Designing a nanobody against a fungal cupin

A methionine at the very tip of the target chain offers a binder both a flexible, oily side chain and exposed backbone. It belongs to a cupin 2 conserved barrel domain protein from Cordyceps militaris, at a site that also takes in a short helix and a strand. All structures and binding outcomes here come from computed models of the complex, not from measurement.

Target: MSISIPQSLNRITDTWSPHLIARVNGQHVKLAKIDGSFVMHAHPASDELFYVVSGRLTLRFEDRADVPMRAGDVYVVPRGVRHCPVAEPAAEIMLVEAADTVNTGDAQVSARTREVNTQF

Starting nanobody: QVQLQESGGGLVQPGGSLTLSCAASGYVEEILITGWFRQAPGKENEGVAAILLSIGLTTYADSVKGRFTISRDNAKDTVYLRMNSLKPEDTAIYYCASNDTIADEADEYEYWGQGTQVTVSS

This is the structural model for those sequences.
Amino acid sequence: MSISIPQSLNRITDTWSPHLIARVNGQHVKLAKIDGSFVMHAHPASDELFYVVSGRLTLRFEDRADVPMRAGDVYVVPRGVRHCPVAEPAAEIMLVEAADTVNTGDAQVSARTREVNTQF
Amino acid sequence: QVQLQESGGGLVQPGGSLTLSCAASGYVEEILITGWFRQAPGKENEGVAAILLSIGLTTYADSVKGRFTISRDNAKDTVYLRMNSLKPEDTAIYYCASNDTIADEADEYEYWGQGTQVTVSS
């Protein structure tokens, strides 16, 4: 079974809700719809890859220049680097990250903290 | 780990319907894909249908498209195979199988149920 990213994204209705589409060598490949600003956070033990499927994403950082991204762009946020994804207007993204990564990272638990959708 | 239990098999006349169930227990949060396979006497397992549990994407073998429907029930950790317009050629032992990532061929699936017999006969 191959996975269509467009068809998968059409089934996702919530924003900021990562959905697992594959596991590869201990990494999760996830899809999400995002709109607005997330929270500033870091992942102390894992790098996080962002791939923009559609729309615009800006990765805001505490200690480095913000990174604007468009469809087709890839960026890897290194472990320990505090960042905040911002989608204005909305974006559809793919994430690649270690299986035990919490989407809000080291931020306090909030309404943005989501379990990964791996099951029915 | 993960345990799978099929139910719902039986004897049915051609043109009839059956619904198979695959109940998962154990570490069910680790499974990503569940599929149905069938084995007729003297044949290898063949894929029938599969569902990606996180998103609900489905795939079907050409021989069952339009007749069979795979679905999931979030509250029961259960995947269903609804089989309509059954033919004698659908006679087989039906197995559910699951894997912790996307899979295609039977030997890529890690967890297997014990099988349930479906017999389509006049």

Numbering runs sequentially along each chain, with no antibody scheme. Each mutant is compared with its parent, the best design so far.

1. In CDR2, the backbone of Gly56 hydrogen-bonds to target Arg11; in CDR3, Ile102 rests on target Ile3. What do Gly56→Ser and Ile102→Val do? Result: Predicted affinity falls. Both contacts persist and Ser56 reaches target Phe120, so the contacts do not explain the drop.

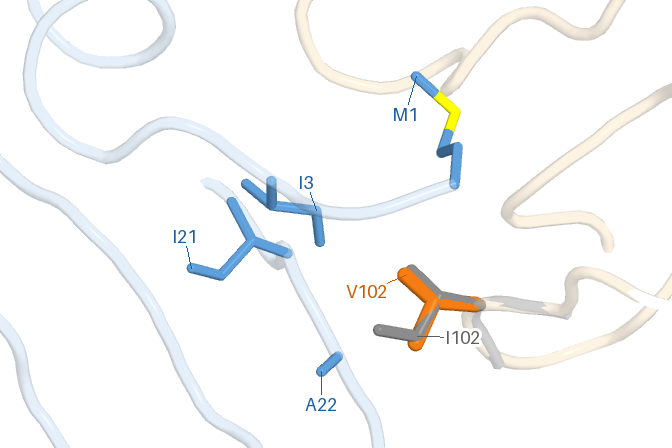
Ile102→Val, with the old side chain gray, the new one orange, and target Met1, Ile3 and Ile21 blue. Dashes in these pictures mark polar contacts in a single prediction; the text counts only contacts that most of the models share.

2. In CDR2, Leu53 grazes target residues 118 to 120, while Ile55 lies against target Ser8 and His19. How do Leu53→Val and Ile55→Thr fare? Result: The mutant is a far poorer predicted binder, with no reliable placement on the target. A polar group at 55 may be costly, though neither mutation is tested alone.

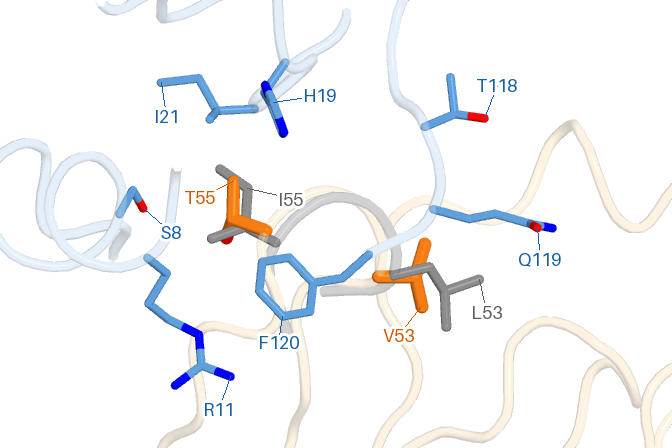
Ile55→Thr and Leu53→Val, with target Ser8, His19 and Phe120.

3. Leu52 and Leu57 of CDR2 both touch target Ile3, and Leu57 also meets target Met1 and Gln7. Asp104 of CDR3 hydrogen-bonds to that methionine's backbone. What follows from Leu52→Gly, Leu57→Val and Asp104→Glu? Result: Predicted affinity falls sharply, and the binding geometry is uncertain. Trimming both leucines probably removes nonpolar cover from target Ile3.

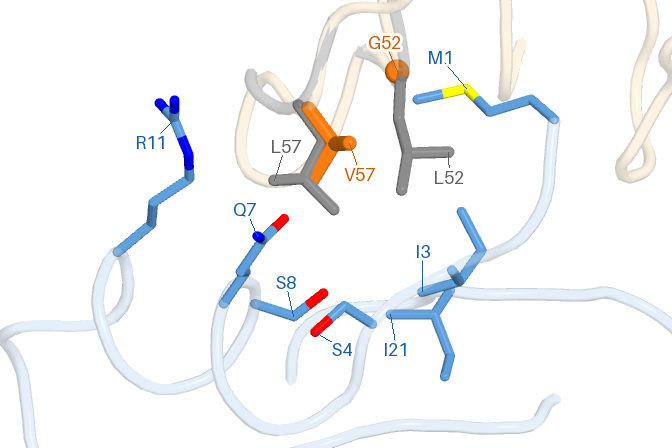
Leu57→Val and Leu52→Gly laid onto the parent's pose, with target Met1, Ile3 and Gln7.

4. Leu32 of CDR1 sits on the target strand at Leu20 and Ala22, and Gly56 bonds to target Arg11. What about Leu32→Asn with Gly56→His? Result: The pair comes out far behind in the prediction, without a dependable pose. Asparagine may suit the oily patch badly, or histidine may crowd the loop.

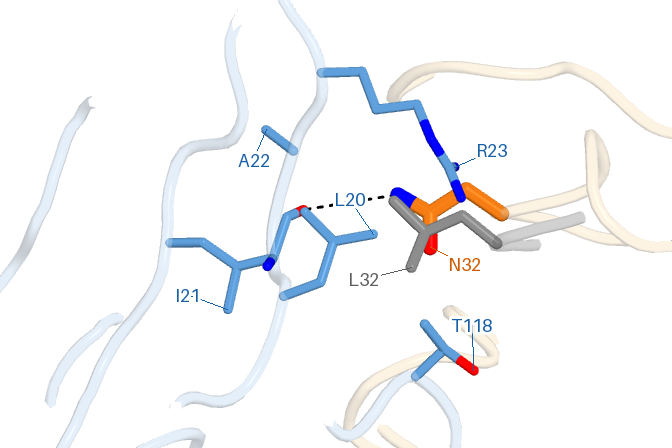
Leu32→Asn, with target Leu20, Ile21 and Ala22.

5. Ser54 of CDR2 hydrogen-bonds to the backbone of target Leu20 and touches target Thr118. What if Ser54→Thr accompanies Leu32→Asn instead? Result: Again predicted affinity falls steeply and no clear pose emerges. The shared loss of Leu32 is the simplest suspect, though unproven.

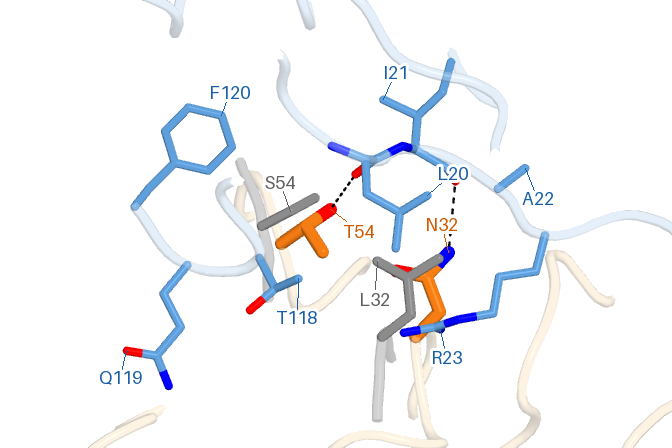
Ser54→Thr and Leu32→Asn, with target Leu20, Ala22 and Thr118.

6. In CDR3, Asp100 and Thr101 hydrogen-bond with target Arg23, and Asp104 with target Met1. What is the effect of Asp100→Glu, Thr101→Asp and Asp104→Thr? Result: This is a poorer predicted binder, and its contacts cannot be read reliably. An extra acid near arginine looks attractive, but the changes may disturb the existing hydrogen bonds.

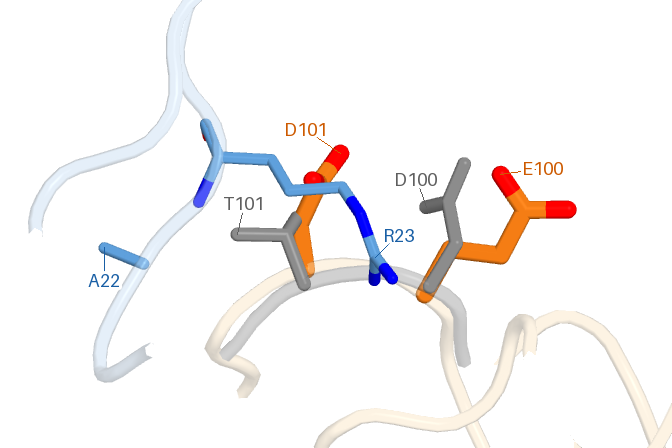
Thr101→Asp and Asp100→Glu, with target Ala22 and Arg23.

7. Ile33 of CDR1 leans on target Met1, Ala103 of CDR3 brushes it, and Asp100 bonds to target Arg23. How do Ile33→Lys, Asp100→Glu and Ala103→Phe compare? Result: They come out far behind in the prediction, with no settled arrangement. Charge or misplaced bulk beside the methionine could be responsible.

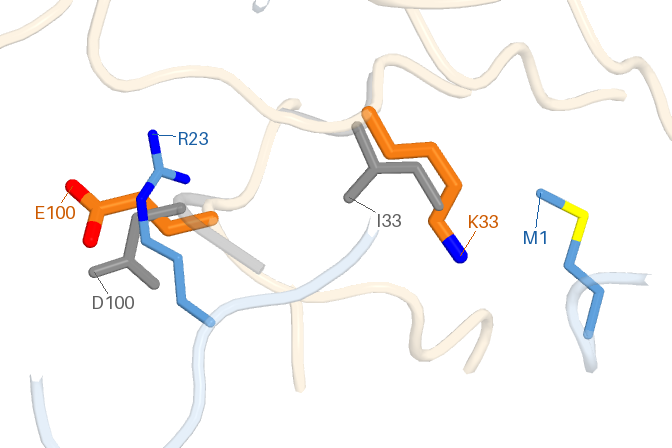
Asp100→Glu and Ile33→Lys, with target Met1 and Arg23.

8. In CDR2, Thr59 contacts target Met1, which Thr58 only skims. What happens with Thr58→Pro and Thr59→Trp? Result: Predicted affinity rises, and this mutant becomes the parent. Trp59 spreads over target Met1, Ser2 and Ile3 and hydrogen-bonds to the Ser2 backbone, while Pro58 grazes target Arg11. The nanobody shifts, giving up contacts with target Thr118 and Phe120 but bringing Ala50 and Asp104 against target Met1 and the Glu29 backbone to target Arg23. The broad indole ring plausibly suits the chain's exposed start, although proline may help by shaping the loop.

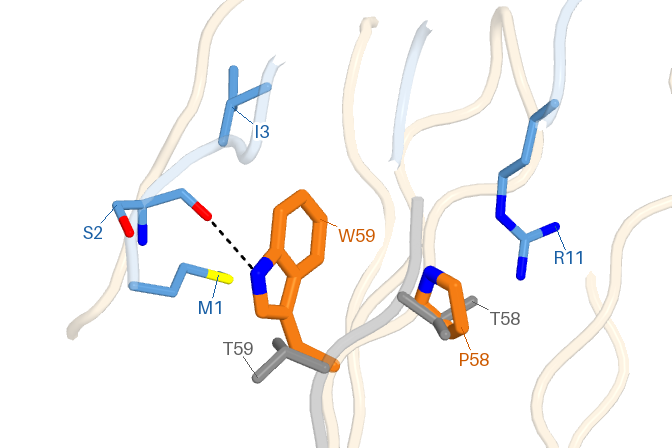
Thr59→Trp and Thr58→Pro, the old binder laid onto the new pose, with target Met1, Ser2, Ile3 and Arg11.

9. Ser54 and Thr101 hydrogen-bond to the target backbone at Leu20 and Arg23 respectively, and Ile55 now touches target Ser8, Ile12 and His19. What do Ser54→Ala, Ile55→Val and Thr101→Gln bring? Result: The mutant is a better predicted binder, and all three mutations carry forward. Both hydrogen bonds go, but Ala54 nestles against target His19 and Leu20, Val55 keeps the same neighbors, and Gln101 lies along target Arg23. Leu32 gains target Ile21 and Leu57 gains target Gln7, suggesting that smaller side chains allow a closer fit.

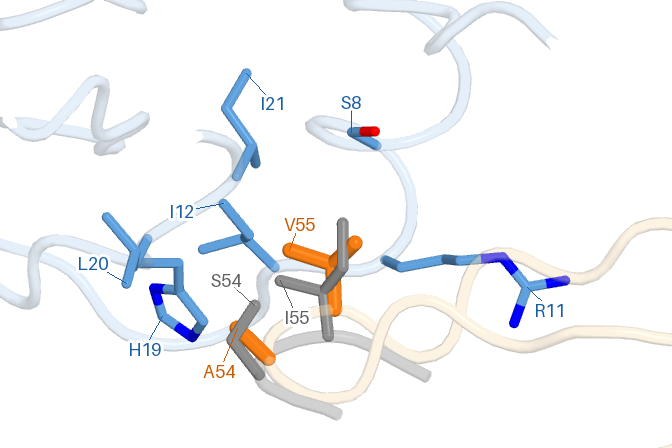
Ile55→Val and Ser54→Ala, with target Ser8, Ile12, His19 and Leu20.

10. Leu52 now rests on target Ile21, Asp100 bonds to target Arg23, and Ala103 skims target Met1. Where do Leu52→Phe, Asp100→Phe and Ala103→Asp lead? Result: Predicted affinity falls a long way. Phe52 meets target Met1 and Ile3, while Trp59 loses its hold on target Ser2 and Ile3, so the rings may compete for space. Positions 100 and 103 keep their contacts, and target Arg23 trades its bond to Glu29 for a salt bridge with Glu30 of the binder.

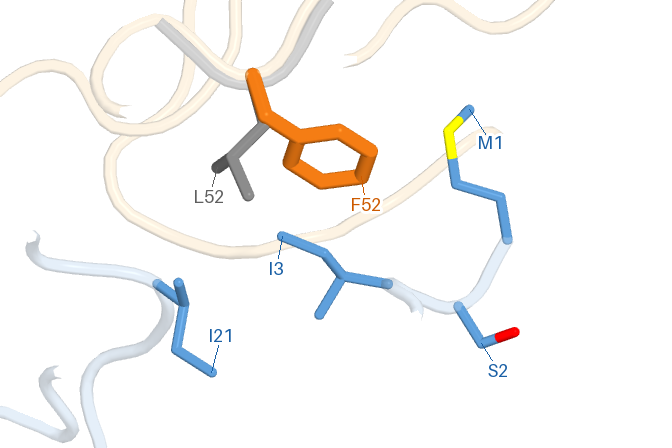
Leu52→Phe, with target Met1, Ser2, Ile3 and Ile21.

11. Glu29 of CDR1 bonds through its backbone to target Arg23, and Leu57 spans target Ile3, Gln7 and Arg11. How do Glu29→Arg and Leu57→Ile perform? Result: The mutant lands far behind in the prediction, in an altered pose. Arg29 keeps the bond, while Ile57 exchanges target Ile3 for Ser8. Either the different branching at 57 or repulsion between the arginines could matter.

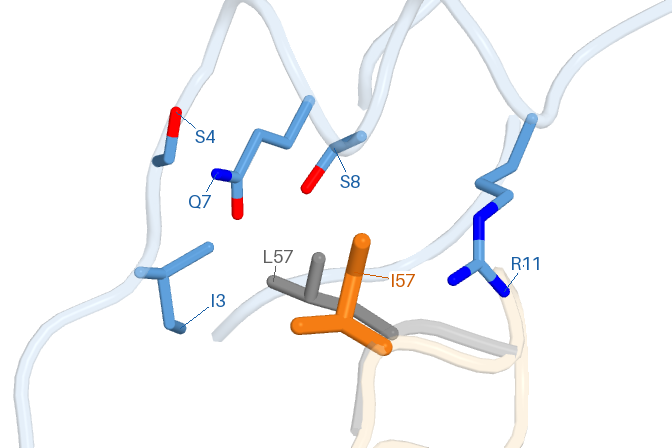
Leu57→Ile, with target Ile3, Gln7, Ser8 and Arg11.

12. Leu32 covers target Leu20 through Ala22, and Val55 sits among target Ser8, Ile12 and His19. What comes of Leu32→His and Val55→Glu? Result: A much poorer predicted binder emerges, with no trustworthy pose. Burying polar groups at these spots probably costs more in lost hydration than it returns.

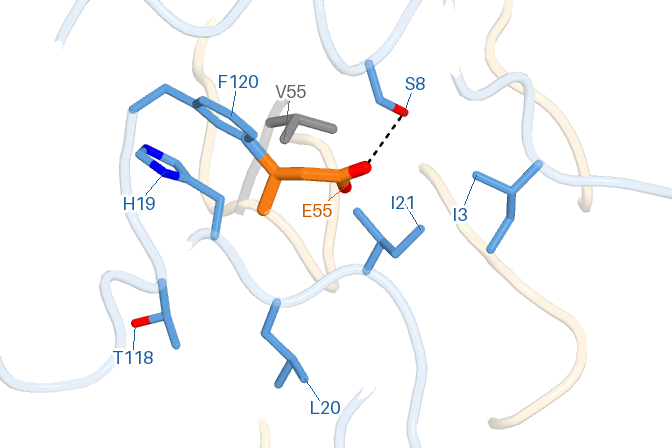
Val55→Glu, with target Ser8, His19 and Ile21.

13. Val55 and Leu57 line the target helix, while Asp100 and Asp104 hold target Arg23 and Met1. What do Val55→Leu, Leu57→Ile, Asp100→Ser and Asp104→Ser change? Result: Predicted affinity falls heavily. Leu55 gains a backbone bond to target Arg11 but loses Ile12, Ile57 leaves target Ile3 and Gln7, and Ala54 parts from target His19. The serines preserve the hydrogen bonds, though Ser104 no longer presses against target Met1. Looser packing is the likely cause.

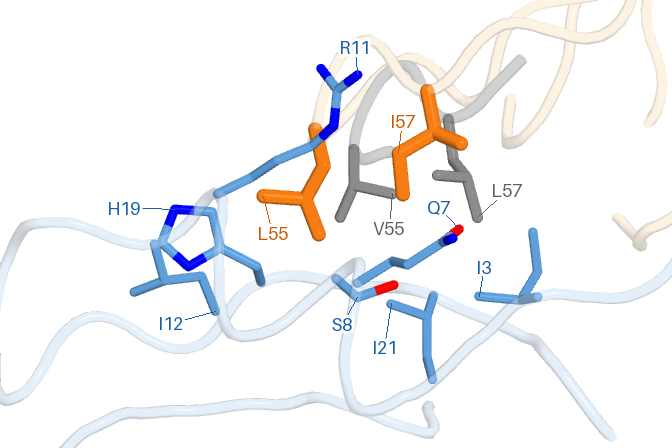
Val55→Leu and Leu57→Ile, with target Ile3, Arg11, Ile12 and His19.

14. Leu32 and Leu52 share target Ile21; Ile33 grazes target Met1, and Asp104 bonds to it. How do Leu32→Phe, Ile33→Leu, Leu52→Pro and Asp104→Glu turn out? Result: They come out far behind in the prediction, and the placement is unclear. Proline may distort CDR2, or the ring may be too large for position 32.

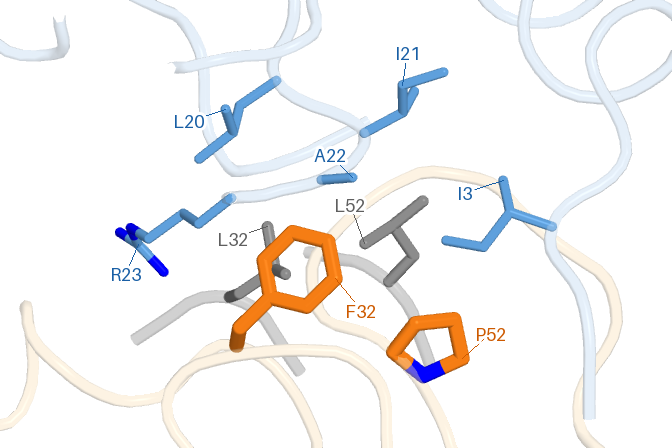
Leu32→Phe and Leu52→Pro, with target Ile3, Leu20, Ile21 and Ala22.

15. Ile33 and Asp104 flank target Met1, Gln101 touches target Arg23, and Asn99 of CDR3 has no consistent target partner. What about Ile33→Phe, Asn99→Asp, Gln101→Asn and Asp104→Glu? Result: The mutant comes out ahead in the prediction and is kept. Phe33 and Ile102 now press on target Met1, Glu104 retains its contacts there, and Asn101 restores a hydrogen bond to the target's Arg23 backbone. Asp99 still has no steady partner. That bond and fuller enclosure of the methionine may both contribute, but the mutations cannot be separated.

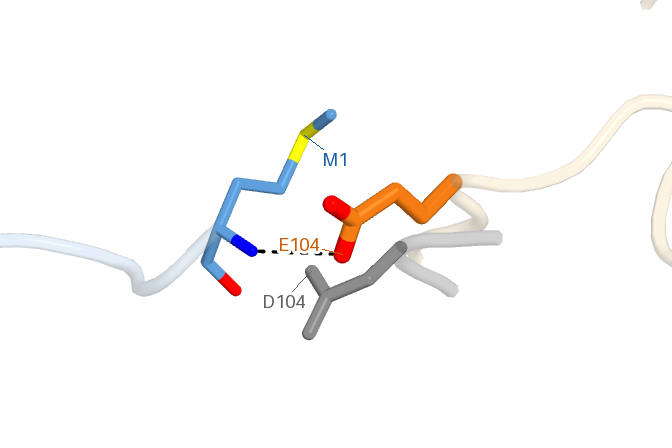
Asp104→Glu, with target Met1.

The best design combines mutants 8, 9 and 15 and is a far better predicted binder than the start: QVQLQESGGGLVQPGGSLTLSCAASGYVEEILFTGWFRQAPGKENEGVAAILLAVGLPWYADSVKGRFTISRDNAKDTVYLRMNSLKPEDTAIYYCASDDNIAEEADEYEYWGQGTQVTVSS

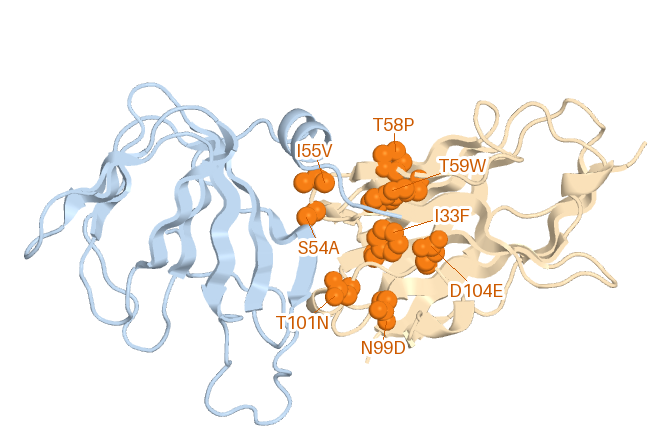
The final complex, with the target pale blue, the binder pale orange, and side chains that differ from the start as orange spheres.

The predictions favor a nonpolar enclosure for target Met1 and Ile3, built from aromatic rings at binder positions 33 and 59, leucines at 52 and 57, and Ile102, with Glu104 bonding to the methionine's backbone. Along the target's strand and helix they favor Leu32 and compact residues at 54 to 56 (alanine, valine and glycine). Target Arg23 is held by the binder's backbone at 30 and 100 and a neutral polar side chain at 101. Since every mutant combines several mutations, the cautions are tentative: the predictions disfavor polar replacements at 32 and 55, charge at 33, glycine, proline or a phenyl ring at 52, and valine or isoleucine at 57.